Q: The target is the Cu/Ag efflux protein CusF from Sphingomonadales.

Target sequence: MKTKCILAASAVVLMAVGACSPEADKQQTPAPKETTAAAPASVQRGKGEGKITAIDTAKGTVTLDHGEIAALKWPPMTMGFEASADLLKGLKVGDRVAFELDWDGAKGRITRIEALPAS

Starting minibinder sequence: SNPYADYIVSARYRDGIVWAAVSKDGRNIMMRAPKEDVDEEFERFKERVRKKIDFDSEEEFEDAMKEAEEFIEKVKNQN

Backbone model:
Amino acid sequence: MKTKCILAASAVVLMAVGACSPEADKQQTPAPKETTAAAPASVQRGKGEGKITAIDTAKGTVTLDHGEIAALKWPPMTMGFEASADLLKGLKVGDRVAFELDWDGAKGRITRIEALPAS
Amino acid sequence: SNPYADYIVSARYRDGIVWAAVSKDGRNIMMRAPKEDVDEEFERFKERVRKKIDFDSEEEFEDAMKEAEEFIEKVKNQN
């Protein structure tokens, strides 16, 4: 009795008839390299907008009269942050900016800052 | 907005909560407290500022704390 030829071929054919069957293999990136909430290092990110009131490229600081920073639960305030000279390139006192910072509980470091359009 | 200070003091009063901050050389020490608790929290805030911010002198620290007290009082009357 050699009639045990499996009907597997017919099942495979049905799957191959799928309309767009390039190996539908890319629904997502293979590795989300986000190390989320992995460490108790207490570094928090914040985003905000504000007006530059001072720049000190020698010290690598910027002073911002900023609006609310919701992620940190900060109200509008004027505060100074670390910012590399490269980030501050082309910015001047009086510019309105959008910015991102890392906050460790005592020190805020600008990670991104860019001028907003006038008016 | 103190254009000459090596430090920045700011304060905000909103919804019964006082906020204050002292910033120098990229460091920021903040406090928040209900209006009725501000004096108690301000003493803890002074200790945090002393520990975390390197002022050029004791006088500079005392001036910053005096300014913070003044700003707190001012915002309690504005907001």

A: All structures and effects on binding described here are computed, not measured.

Q: With the starting binder as the parent, what does D6Q do?

A: It comes out far behind in the prediction. The binder's D6 sits in a loop and forms a salt bridge with target K59. Glutamine removes the negative charge, and the binder can no longer be placed reliably, which suggests that this pairing helps position it.

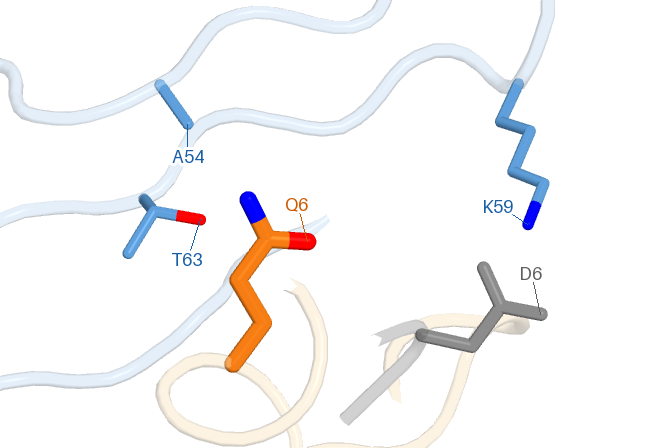
D6Q is overlaid on the parent's pose near target K59 and T63, with the old side chain gray, the new one orange and target residues blue. In every panel, a dashed line is a polar contact in that particular model; the description keeps to bonds found in a majority of the models.

Q: What about N28E, in the binder's third strand?

A: The calculation disfavors it. N28 rests against target M79 and W103 and hydrogen-bonds to the backbone at G80 and A106. With glutamate, no dependable binding arrangement emerges. A longer, charged side chain probably suits this partly nonpolar spot poorly.

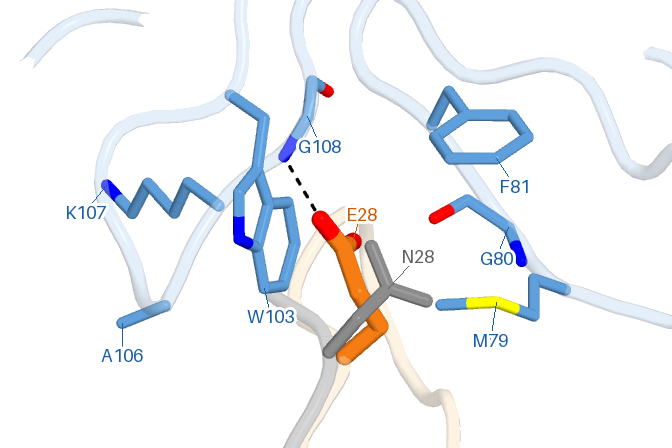
N28E is shown with target M79, G80, W103 and A106.

Q: How does A20I fare in the second strand?

A: It is predicted to be tolerated, finishing about level, so the parent stays. Alanine and isoleucine both only graze target M77, and the added bulk seems to find little use.

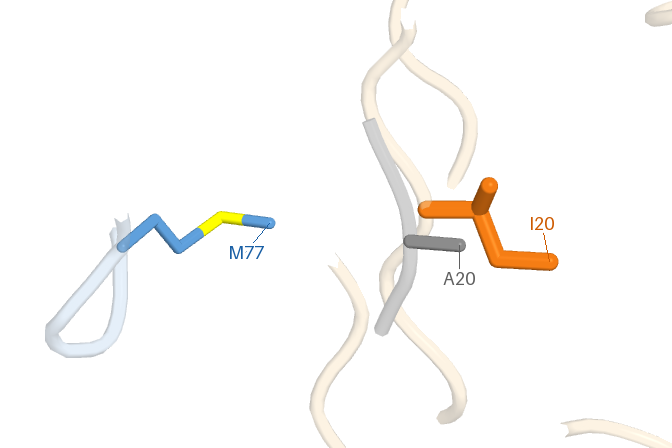
A20I is shown beside target M77.

Q: And R12L+S23L?

A: This design underperforms badly in silico. In the parent, R12 lies against target P75 and hydrogen-bonds to the backbone of P76, while the binder's S23 bonds to the backbone of target G80. Leucine side chains can make neither bond, and the binder's placement becomes uncertain. The two edits' effects cannot be separated.

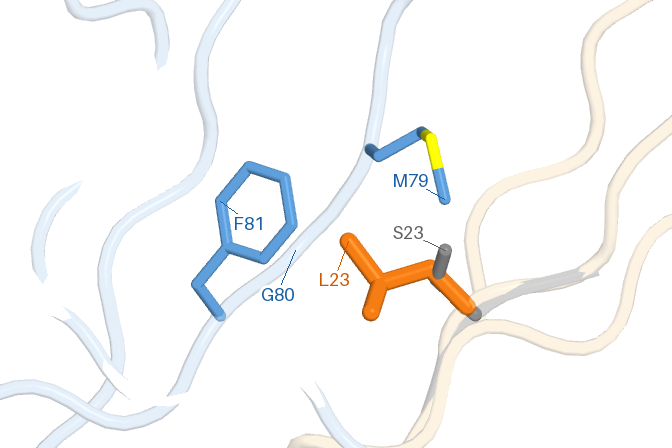
S23L is overlaid on the parent's pose near target M79, G80 and F81.

Q: What happens with W19Q?

A: It is predicted to be severely damaging. From the second strand, W19 covers target P75 and M77. Glutamine is smaller and polar, and the design has no convincing docked position, probably because those residues need a broad nonpolar partner.

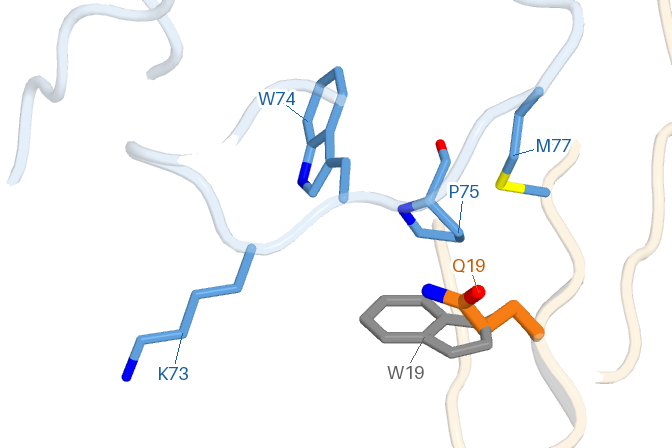
W19Q is overlaid on the parent's pose near target W74, P75 and M77.

Q: How about R12Y, in the first strand?

A: It comes out ahead in the prediction and becomes the parent. Arginine's hydrogen bond to target P76 goes, but tyrosine lies against both P75 and P76. Aromatic rings often stack well on proline, which may explain the gain.

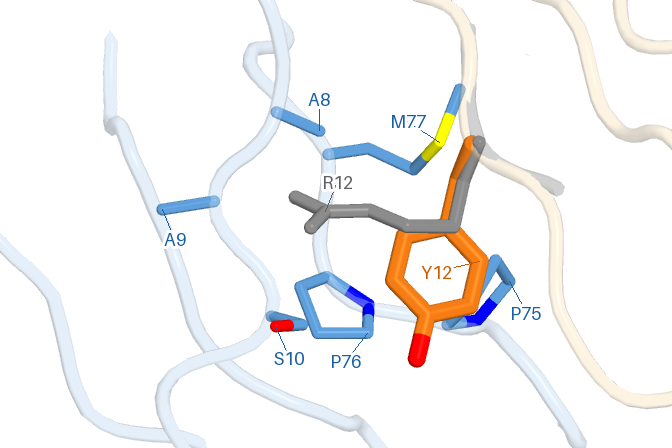
R12Y is shown near target P75, P76 and M77, with the old binder overlaid on the new pose.

Q: What does M30I+D37E do?

A: The calculation favors the pair, and both edits carry forward. In the third strand, I30 keeps methionine's contacts with target W74 and M79 and adds W103. Binder position 37, in a loop, has no lasting target contact with either residue. A better hydrophobic fit for the branched isoleucine is plausible, but neither edit is tested alone.

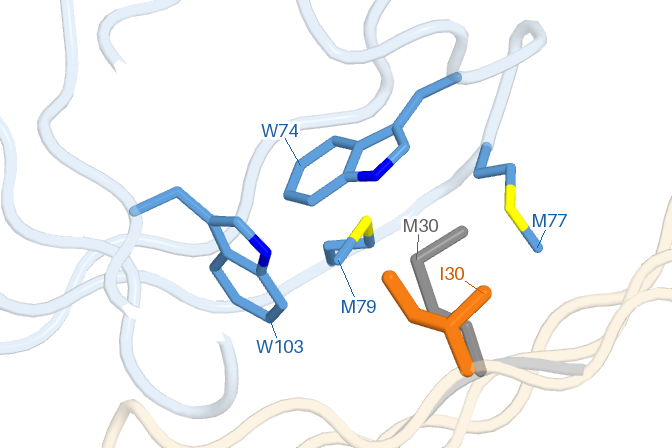
M30I is shown with target W74, M79 and W103.

Q: And A11G, in the first strand?

A: It outperforms the parent in silico and replaces it. Glycine, like alanine, only brushes target M77, but the binder's neighboring S10 now rests against that methionine. Removing the methyl group may let the strand settle differently.

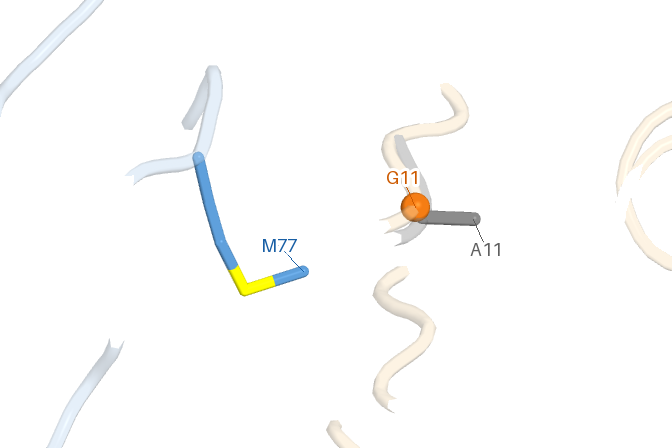
A11G is shown beside target M77.

Q: What about G11K at the same position?

A: That design falls behind in the prediction. Lysine has no consistent target contact, and the binder loses the contacts of S10 with target T78 and of A21 with target M77. Glycine leads both alanine and lysine, suggesting that a side chain here disturbs nearby packing.

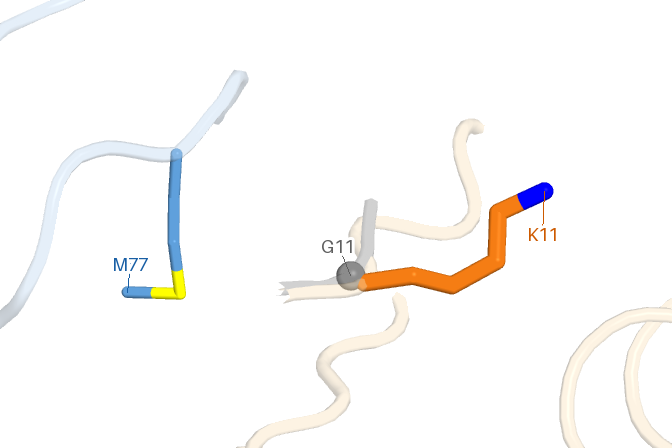
G11K is shown beside target M77.

Q: How does D6S+N28V compare with the parent?

A: It is disfavored by the calculation. The binder adopts a different pose, with S6 lacking the salt bridge to target K59. V28 meets target K73 in place of asparagine's partners M79, G80, W103 and A106. Either edit, or both, could be responsible.

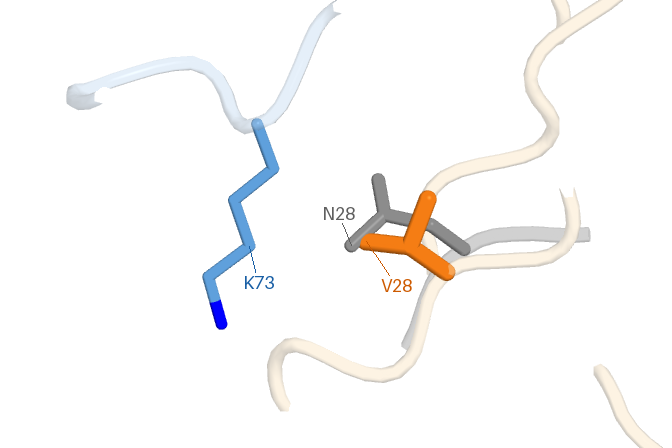
N28V is shown near target K73, with the old binder overlaid on the new pose.

Q: What follows from G26H, in the loop before the third strand?

A: The prediction puts it far behind. Glycine skims a stretch of target surface that includes G80, E82 and A106 through G108. Histidine presses against target F81, E82 and K107, and the pose shifts. The original arrangement probably leaves no room for a ring.

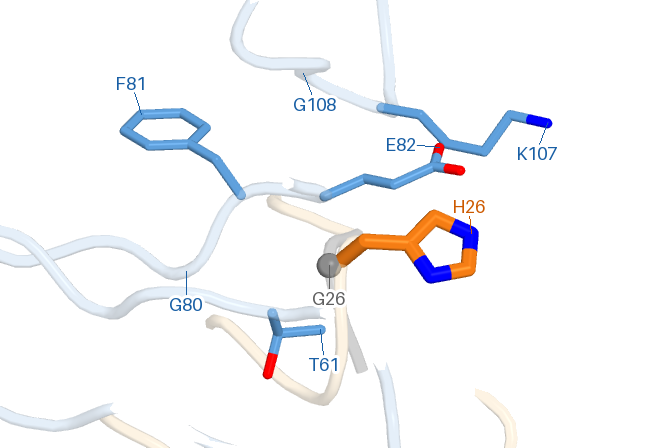
G26H is shown near target F81, E82 and K107, with the old binder overlaid on the new pose.

Q: And S10N, in the first strand?

A: It is strongly disfavored by the calculation. Asparagine retains serine's contacts with target M77 and T78, including the hydrogen bond to the T78 backbone, although the binder's A21 loses touch with target M77. Crowding is possible, but the contacts do not explain so large a drop.

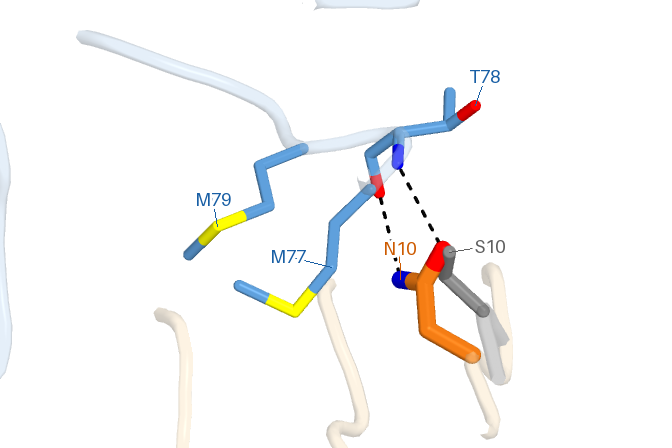
S10N is shown with target M77, T78 and M79.

Q: What does N28H do?

A: It underperforms by a wide margin in silico. Histidine adds contacts with target W74 and F81 and a hydrogen bond to W103. However, the bond to target G80 disappears, and the binder's I30 parts from target W103. As with the other replacements here, losing asparagine's compact, hydrogen-bonded fit may be the cost.

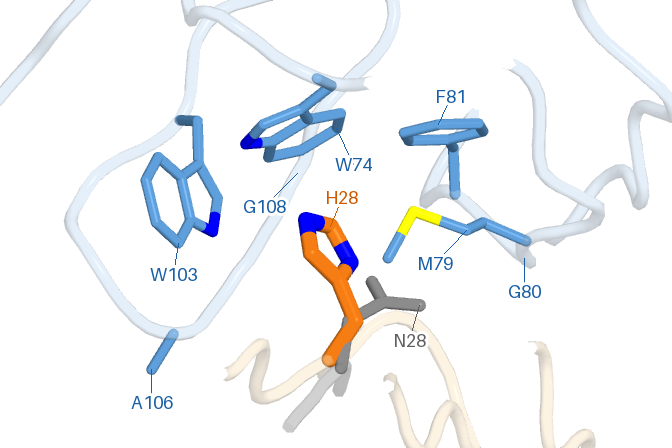
N28H is shown with target W74, M79, G80, F81 and W103.

Q: How does Y12I fare?

A: It comes out behind in the prediction. Isoleucine still meets target P75 but loses P76, suggesting that it covers the proline pair less well than a ring. New contacts elsewhere do not compensate: binder R14 forms a salt bridge with target E68, and binder S23 meets target M79.

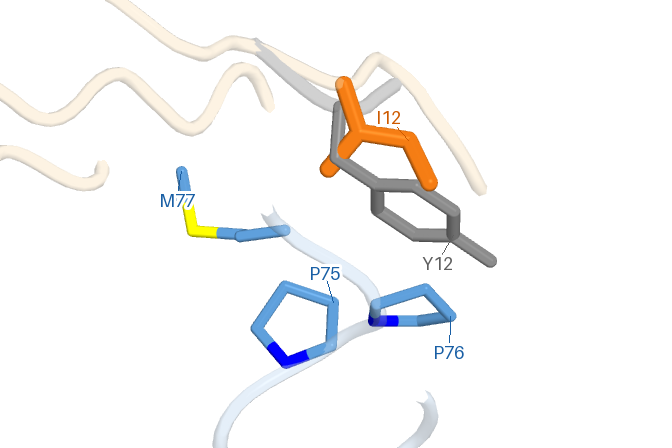
Y12I is shown with target P75, P76 and M77.

Q: What about the loop edit D25W?

A: It is predicted to be damaging. D25 forms a salt bridge with target K59, whereas tryptophan simply leans on that lysine. The charge pairing appears to be worth more, even though the binder's G26 gains a backbone hydrogen bond with target G108.

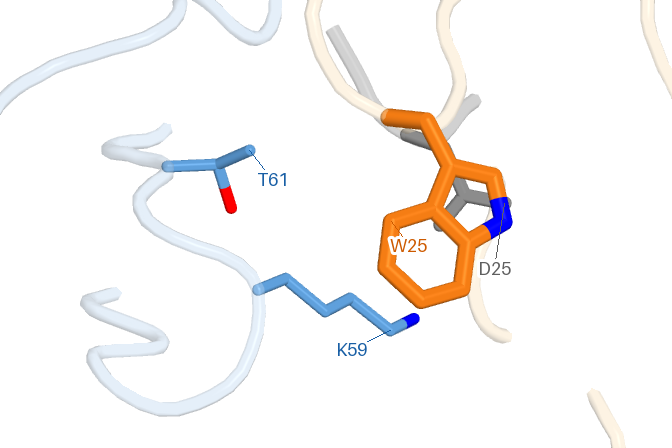
D25W is shown with target K59 and T61.

Q: And Y12K?

A: The calculation disfavors it heavily. Lysine still reaches target P75 and P76, and binder R14 pairs with target E68, but the binder's S10 and A21 both lose target M77. Reaching both prolines is apparently not enough, and a flexible, charged chain may be a poor substitute for a flat ring.

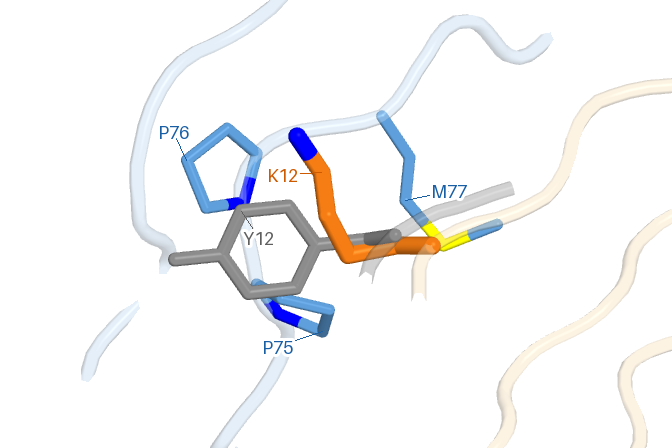
Y12K is shown with target P75, P76 and M77.

Q: Which design ranks best overall?

A: The one carrying A11G+R12Y+M30I+D37E, which comes out far ahead of the start in the prediction and has a confidently modelled interface.

Its sequence: SNPYADYIVSGYYRDGIVWAAVSKDGRNIIMRAPKEEVDEEFERFKERVRKKIDFDSEEEFEDAMKEAEEFIEKVKNQN

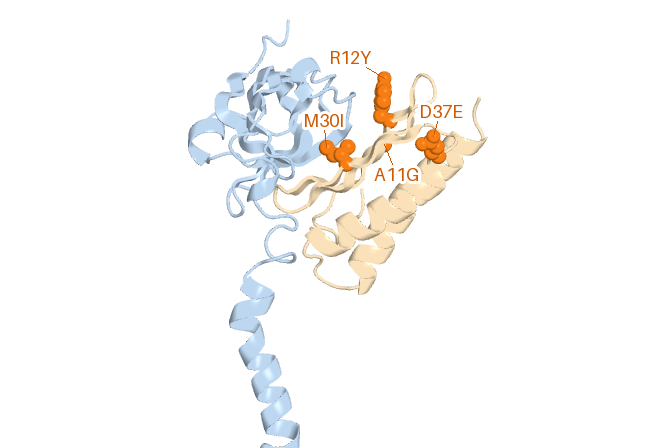
The whole final complex shows the target in pale blue and the binder in pale orange, with side chains that differ from the start as orange spheres.

Q: What does this target want from a binder?

A: The predictions favor nonpolar cover for its prolines, methionines and tryptophans. Binder Y12 lies over target P75 and P76, binder W19 over target P75 and M77, and binder I30 against target W74, M79 and W103. The binder's I8 and A21 add packing, though neither is varied.

They also favor compact polar side chains at binder S10, S23 and N28, which bond to the target's backbone, and acidic ones at binder D6 and D25, facing target K59. The evidence for S23 and I30 comes only from paired edits. Glycine is preferred at binder positions 11 and 26.

On the binder, the calculation argues against adding bulk at 10, 11, 26 or 28, removing the charge at 6 or 25, and giving up the aromatic ring at 12 or 19, even when the replacement brings new contacts.